The target is a rubrerythrin diiron-binding domain-containing protein from Bacillota.

Target sequence: MYGYMTYTVTPAQLLKAMRGEAEARKYYKQLISMAPNEKEADIIEHFYEDETKHLSKFRMLFEMITGKEPELKNIKSPDFGSYVEGIEQALLDELEAYEFYRDIYLSGNNPLVRDIFLEAFTDENEHAAHLNYLYTKEK

Starting nanobody, numbered sequentially rather than by an antibody scheme: QLQLVESGGGLVQAGGSMRLSCAASGFDPDAPMGWHRQAPGKQRELVAKIFVDRTKYDDSVKGRFTISRDNTKNTVYLQMNSLKVEDTAVYYCAARELVNLKYKPYWGQGTQVTVSS

In silico complex, binder last:
């Protein structure tokens, strides 16, 4: 559809985004395992599903732009001592991701890129709200 | 190719036991999976769900049914003990997976469980 238009996101930005999403998926798997009850686990499961969706859409963009499959190496494992600590760190990470994605959304006019990053940063902001709720319940 | 295939259903006497299996082809081994059932004239209802190390059960089956997962075979099981006539239903395996950039549930064809008094 936009085969002759310049994409307004770079392969380097997409690799950074994909790495962050892959790390977030691992992070949320660990938080789900540590959740104190089913209600909180179910909330975090939704985050995990959203991060999987974001990763897939960023991968699609990367392949459209470069013609190559992305290679993601050295995906960091979660490193936190308690559920509450993990919730707080995830909250801060979601806020950083939302700003990064919003900057990409604001930086150009390609409709496909804008739609994907609009969905991504609004999801990250919703996650931050839920993580703050979880933090308040469990601190 | 995403596919869920249930097996193990059939006829059983009240108080008996039965084990259902669901082979998942093409799904992420980490995908949330579970069992639902639909009795005649009723809506489909959650029976059991497994994701990561956590399980969830409908109150009507707690203590009698156990969901488990073998990630090496990508297979989910439902062990059903102390079966009651009220457990009679078609049992469906379910999994969630991202397809066409949307995360949505998938269902098997179902397996009939009939509990006779």
């Amino acid at each position: 559809m936009y085969g002759y238009m310049t994409y307004t996101v770079t392969p380097a930005q997409l690799l950074k985004a994909m790495r962050g999403e892959a790390e977030a998926r691992k992070y949320y798997k660990q938080l789900i395992s540590m959740a104190p009850n089913e209600k909180e686990a179910d909330i975090i499961e939704h985050f995990y599903e959203d991060e999987t969706k974001h990763l897939s859409k960023f991968r699609m963009l990367f392949e459209m732009i470069t013609g190559k499959e992305p290679e993601l190496k050295n995906i960091k494992s979660p490193d936190f001592g308690s559920y509450v600590e993990g919730i707080e760190q995830a909250l801060l990470d979601e806020l950083e991701a939302y700003e990064f994605y919003r900057d990409i959304y604001l930086s150009g006019n390609n409709p496909l890129v804008r739609d994907i990053f609009l969905e991504a940063f609004t999801d990250e902001n919703e996650h931050a709200a839920h993580l703050n709720y979880l933090y308040t319940k469990e601190k | 190719q995403l596919q869920l295939v249930e097996s193990g259903g059939g006829l059983v006497q009240a108080g008996g036991s039965m084990r259902l299996s669901c082979a998942a082809s093409g799904f992420d081994p980490d995908a949330p999976m579970g069992w639902h059932r639909q009795a005649p004239g009723k809506q489909r209802e959650l029976v059991a769900k497994i994701f990561v190390d956590r399980t969830k059960y409908d109150d009507s089956v707690k203590g009698r049914f156990t969901i488990s997962r073998d990630n090496t075979k990508n297979t989910v099981y439902l062990q059903m003990n102390s079966l009651k006539v009220e457990d009679t239903a078609v049992y469906y395996c379910a999994a969630r997976e991202l397809v066409n950039l949307k995360y949505k549930p998938y269902w098997g064809q179902g397996t009939q469980v009939t509990v006779s008094s």

Every structure and every effect on binding described here is computed, and none has been measured.

In the binder's CDR2, F51 rests against I32, E45 and Y48 of the target. What happens when F51K puts a lysine there?

Prediction: The variant is a poorer predicted binder, and the starting design remains the current lead. No reliable pose emerges, so the lysine's contacts are unknown. A flexible, charged chain probably cannot cover I32 and Y48 as the ring does, even with the acidic E45 nearby.

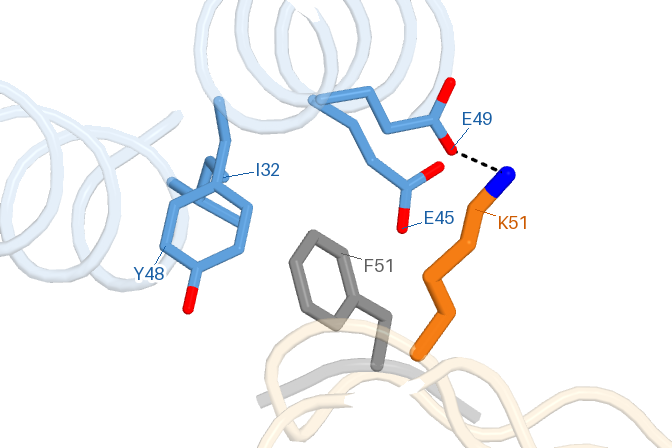
F51K beside target I32, E45, Y48 and E49, with the old side chain in gray, the new one in orange and target residues in blue. Only one of the repeated predictions is pictured each time, with dashes for its possible hydrogen bonds; the discussion ignores those that don't recur across predictions.

Binder K56, also in CDR2, lies against target E38 and forms a salt bridge with D42. How does K56R compare?

Prediction: The modelled interface improves, and K56R joins the current lead. Arginine keeps the same partners, while binder V52 loses touch with target I32 and binder L101 with target M60. These contacts do not explain the gain, although arginine's broader charged group may pair more readily with this acidic patch.

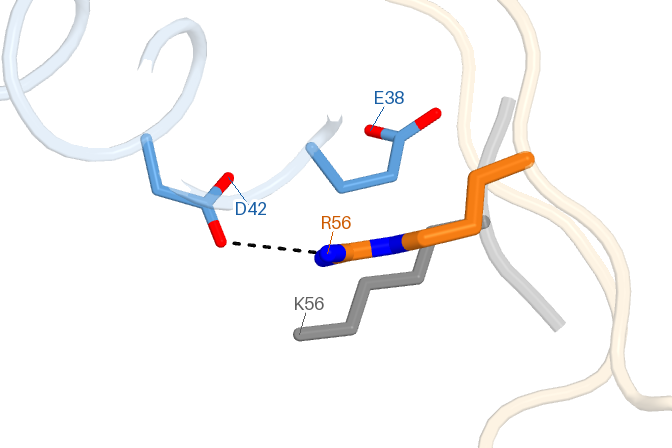
K56R with target E38 and D42.

In the current lead, CDR3 residue L101 touches target K57. What is the effect of L101F?

Prediction: This mutation is expected to enhance affinity and is kept. F101 lies across target S56, K57 and M60, which suggests that the larger, flat ring covers helix surface that leucine leaves open. Elsewhere, binder R54 gains a hydrogen bond to the backbone of target I32, and binder Y103 gains one to target T52. Binder D30 stops packing against target K29 but retains their salt bridge.

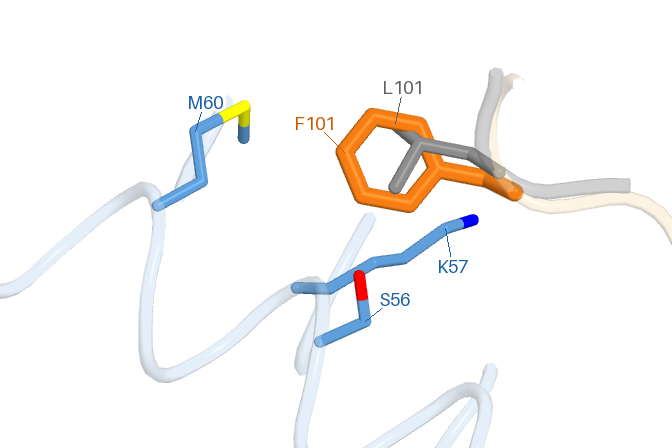
L101F with target S56, K57 and M60.

Along the binder's CDR2, F51 meets target I32, E45 and Y48, D53 hydrogen-bonds to target S33, and T55 grazes target E38. Binder R54 hydrogen-bonds to the target backbone at I32 and A35, leans on A35 and A41, and pairs with the charge of E38. What follows from making F51V, D53S, R54K and T55S together?

Prediction: Predicted binding is greatly reduced, and the current lead stands. The variant cannot be placed on the target with confidence. Losing the ring at position 51 may contribute, as it seemed to in F51K, but the effects of the four mutations cannot be separated.

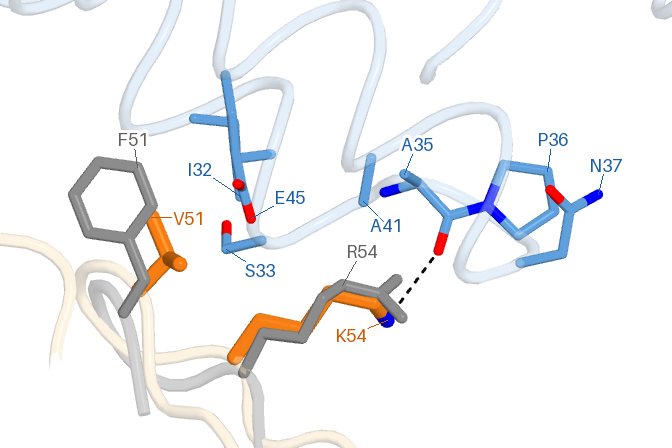
R54K and F51V with target residues including I32, S33, A35, A41 and E45.

Binder D53 makes a hydrogen bond to target S33. How does the design respond to D53I alone?

Prediction: The modelled interface deteriorates, so D53 stays. Isoleucine sits against S33 but has no side-chain group that can hydrogen-bond to it. The missing bond need not be the cause: a branched, nonpolar residue may simply suit this polar spot, or the shape of the loop, less well than aspartate.

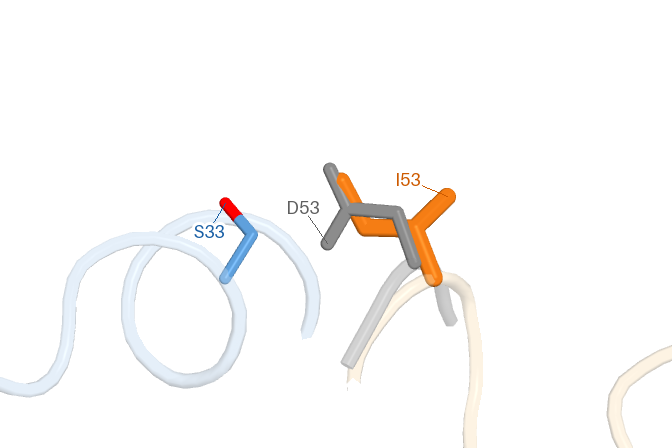
D53I with target S33.

Binder R54 reaches the target backbone at I32 and A35 through hydrogen bonds, contacts A35 and A41, and forms a salt bridge with E38. What does R54V do?

Prediction: Predicted binding is essentially unchanged, and the current lead keeps R54. Valine settles against target I32 and S33 as the binder shifts position. New salt bridges join binder K49 to target D42 and binder D53 to target K29. Meanwhile, binder D30 loses its bridge to K29, and D53 its hydrogen bond to S33. The new interactions plausibly offset the lost ones, so even a well-connected residue can be replaceable.

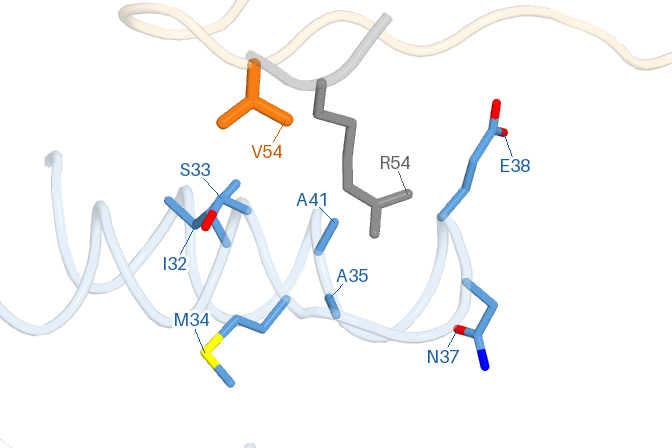
R54V with target residues including I32, S33, A35, E38 and A41.

In the current lead, CDR2 residue V52 rests on target K29. What happens when V52G removes its side chain?

Prediction: The variant is a better predicted binder and becomes the current lead. Glycine only brushes K29, but CDR1 engages more closely: binder D28 hydrogen-bonds to target Y48, binder D30 packs against K29, and binder P32 meets target E45. Removing the valine may let the neighbouring loop settle onto the target. The hydrogen bond from binder D53 to target S33 disappears, so that bond appears dispensable.

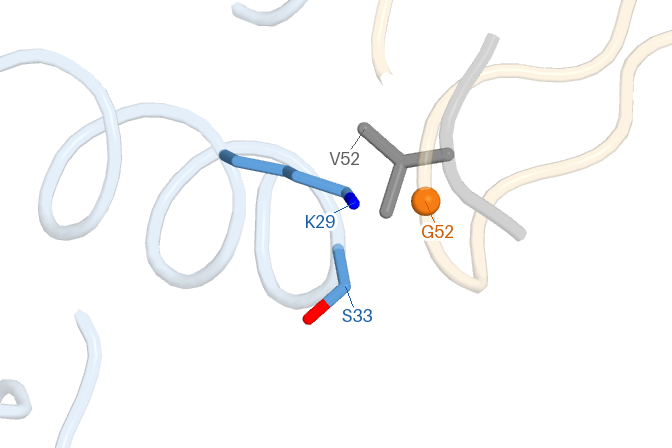
V52G with target K29 and S33.

Binder P32 contacts target E45, while binder Y103 lies against target E49 and T52 and hydrogen-bonds to the latter. CDR3 residues E97 and P105 have no consistent contact with the target. How does a variant with P32A, E97A, Y103F and P105D fare?

Prediction: Predicted binding is improved, and all four mutations are carried forward. A32 scarcely reaches E45, F103 keeps the ring's packing without the hydrogen bond, and A97 and D105 form no lasting contacts. Binder D28 also loses its hydrogen bond to target Y48. The contacts offer no explanation for the improvement, and no single mutation can be credited.

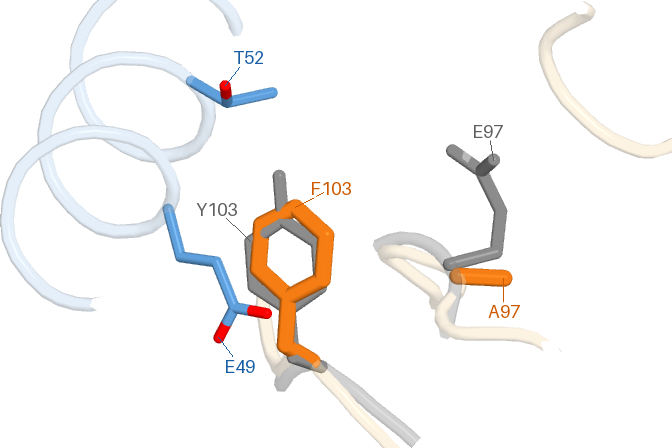
Y103F and E97A with target E49 and T52.

Binder F103 now sits against target E49 and T52. What comes of enlarging its ring with F103W?

Prediction: The modelled interface is about as good as before, and F103 is retained. Tryptophan covers the same two residues and adds a hydrogen bond to the backbone of E49. Phenylalanine seems already to supply the useful packing, leaving little for a larger ring or an extra bond to add.

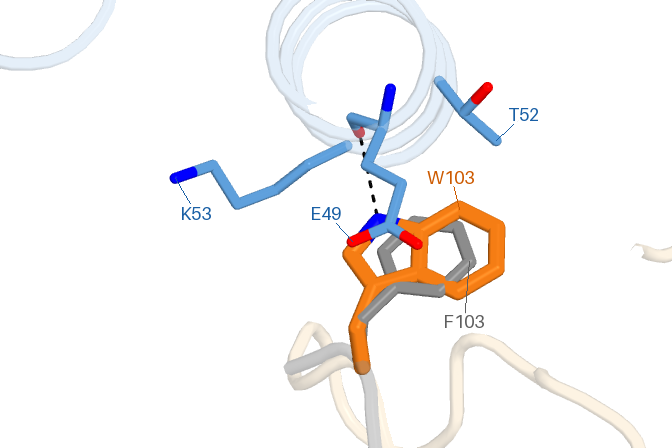
F103W with target E49, T52 and K53.

CDR3 residue L98 nestles against target T52 and K53. What is the result of L98D, which places an acid near that lysine?

Prediction: The mutation is expected to reduce affinity sharply and is not adopted. The binder shifts, leaving D98 away from K53 and in only faint contact with target R25. Binder R54 loses its hydrogen bond to the backbone of target I32, while binder R56 and F101 lose their packing against target E38 and S56, respectively. Leucine probably fits the nonpolar parts of T52 and K53, where a short, charged side chain would be costly to bury.

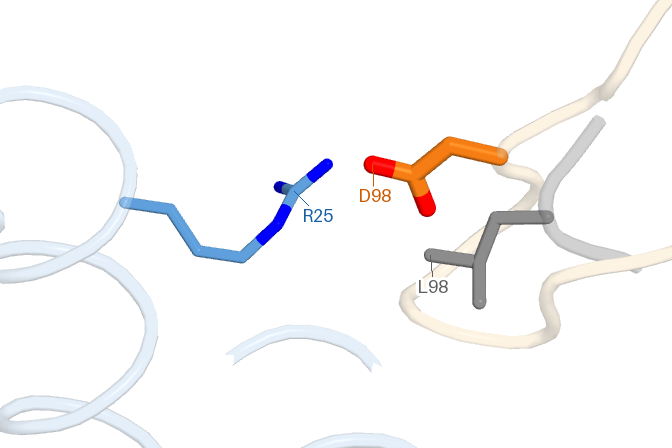
L98D with target R25, showing the old binder laid onto the new pose.

In CDR3, R96 forms a salt bridge with target E49. How does R96N affect the interface?

Prediction: The variant is a poorer predicted binder, so R96 remains. Asparagine hardly reaches E49. Being shorter and neutral, it cannot keep the salt bridge, which is the likely reason for the decline.

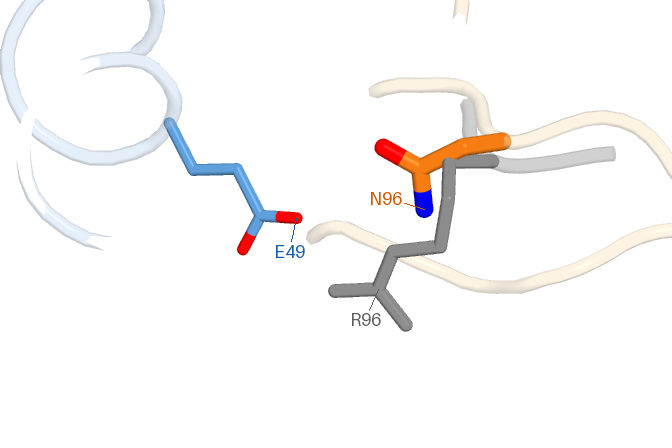
R96N with target E49.

Starting again from binder R96 paired with target E49, what does the nonpolar replacement R96L do?

Prediction: The modelled interface deteriorates severely, and the current lead is unchanged. Leucine does pack against E49, and binder R56 gains a salt bridge with target E38, but these do not make up the loss. Together with R96N, this suggests that the positive charge matters at position 96. A greasy group beside the carboxylate may be even less suitable than a neutral polar one.

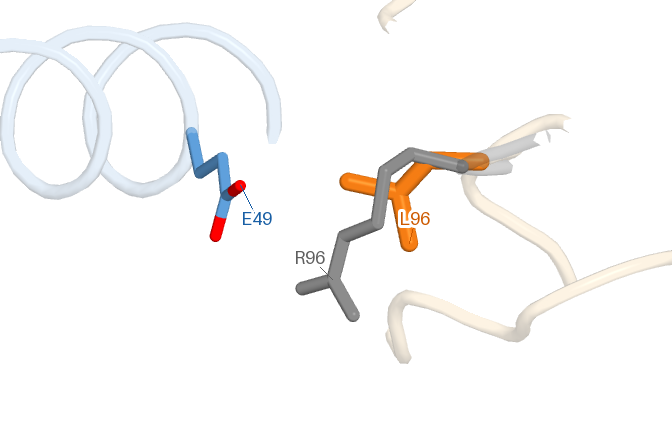
R96L with target E49.

Binder F103 contacts target E49 and T52. What happens if F103Y restores the original tyrosine while the rest of the current lead stays fixed?

Prediction: Expected affinity is about the same, and F103 stays. Tyrosine keeps the packing and recovers the hydrogen bond to T52. With phenylalanine, tryptophan and tyrosine all faring alike, the shared aromatic surface appears to matter more than any hydrogen bond. The earlier gain from four mutations therefore probably owes more to P32A, E97A or P105D, alone or combined, than to Y103F.

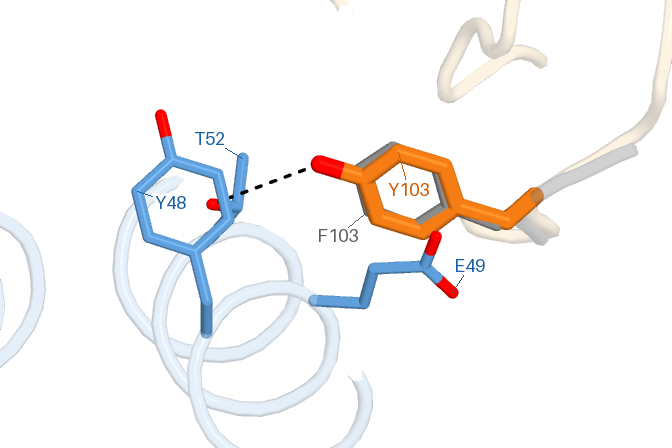
F103Y with target Y48, E49 and T52.

Binder F101 spans target S56, K57 and M60. How does F101I, which keeps the position hydrophobic, compare?

Prediction: The variant is a much poorer predicted binder and is set aside. Isoleucine touches only K57, as leucine did just before L101F. Both comparisons suggest that hydrophobicity alone is not enough here, and that the ring's reach toward S56 and M60 is what helps.

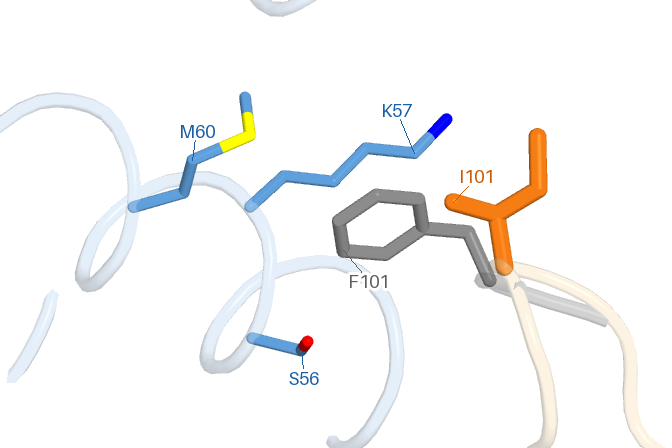
F101I with target S56, K57 and M60.

Binder R54 hydrogen-bonds to the target backbone at I32, A35 and N37, packs against I32, A35 and A41, and bridges to E38. Binder R56 meets target E38 and D42. In CDR3, F101 covers target S56, K57 and M60, and F103 covers target E49 and T52. What is the combined effect of R54L, R56H, F101E and F103L?

Prediction: Predicted binding is strongly reduced, and none of these mutations is kept. The variant has no dependable pose from which to read contacts. It gives up two arginines near acidic target residues and two aromatic rings, so both CDR2 and CDR3 may lose their hold, but the share of each mutation is unknown.

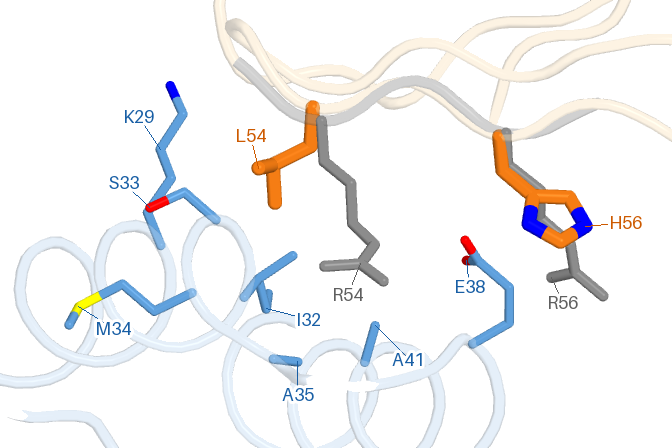
R54L and R56H with target residues including I32, A35, E38 and A41, showing the variant laid onto the earlier design's pose.

The best design overall carries P32A, V52G, K56R, E97A, L101F, Y103F and P105D. It is a far better predicted binder than the starting nanobody, and its interface is modelled with confidence.

Final sequence: QLQLVESGGGLVQAGGSMRLSCAASGFDPDAAMGWHRQAPGKQRELVAKIFGDRTRYDDSVKGRFTISRDNTKNTVYLQMNSLKVEDTAVYYCAARALVNFKFKDYWGQGTQVTVSS

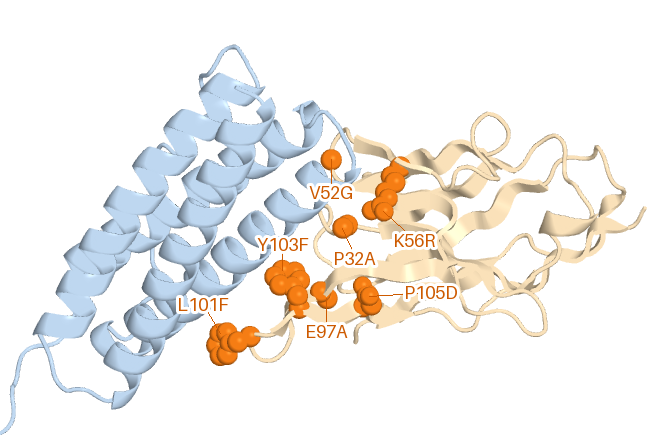
The whole final complex, with the target in pale blue, the binder in pale orange and the side chains that differ from the start as orange spheres.

Against this target, the predictions favor a binder that lays nonpolar side chains along the helices. Binder F51 covers target K29, I32, E45 and Y48, binder L98 fits against target T52 and K53, and binder F101 spans target S56, K57 and M60. At binder position 103, over target E49 and T52, phenylalanine, tyrosine and tryptophan serve about equally well.

They also favor long, positive side chains facing the target's acids, particularly binder R96 at target E49 and binder R56 at target E38 and D42. Salt bridges from binder K49 to target E45 and from binder D30 to target K29 fit this pattern of opposite charges, though neither position is varied. Glycine is preferred to valine at binder position 52, while R54, for all its contacts, can give way to valine with little predicted change.

The changes to avoid in the binder are lysine at 51, isoleucine at 53, aspartate at 98, loss of the positive charge at 96, and a smaller aliphatic side chain in place of the ring at 101.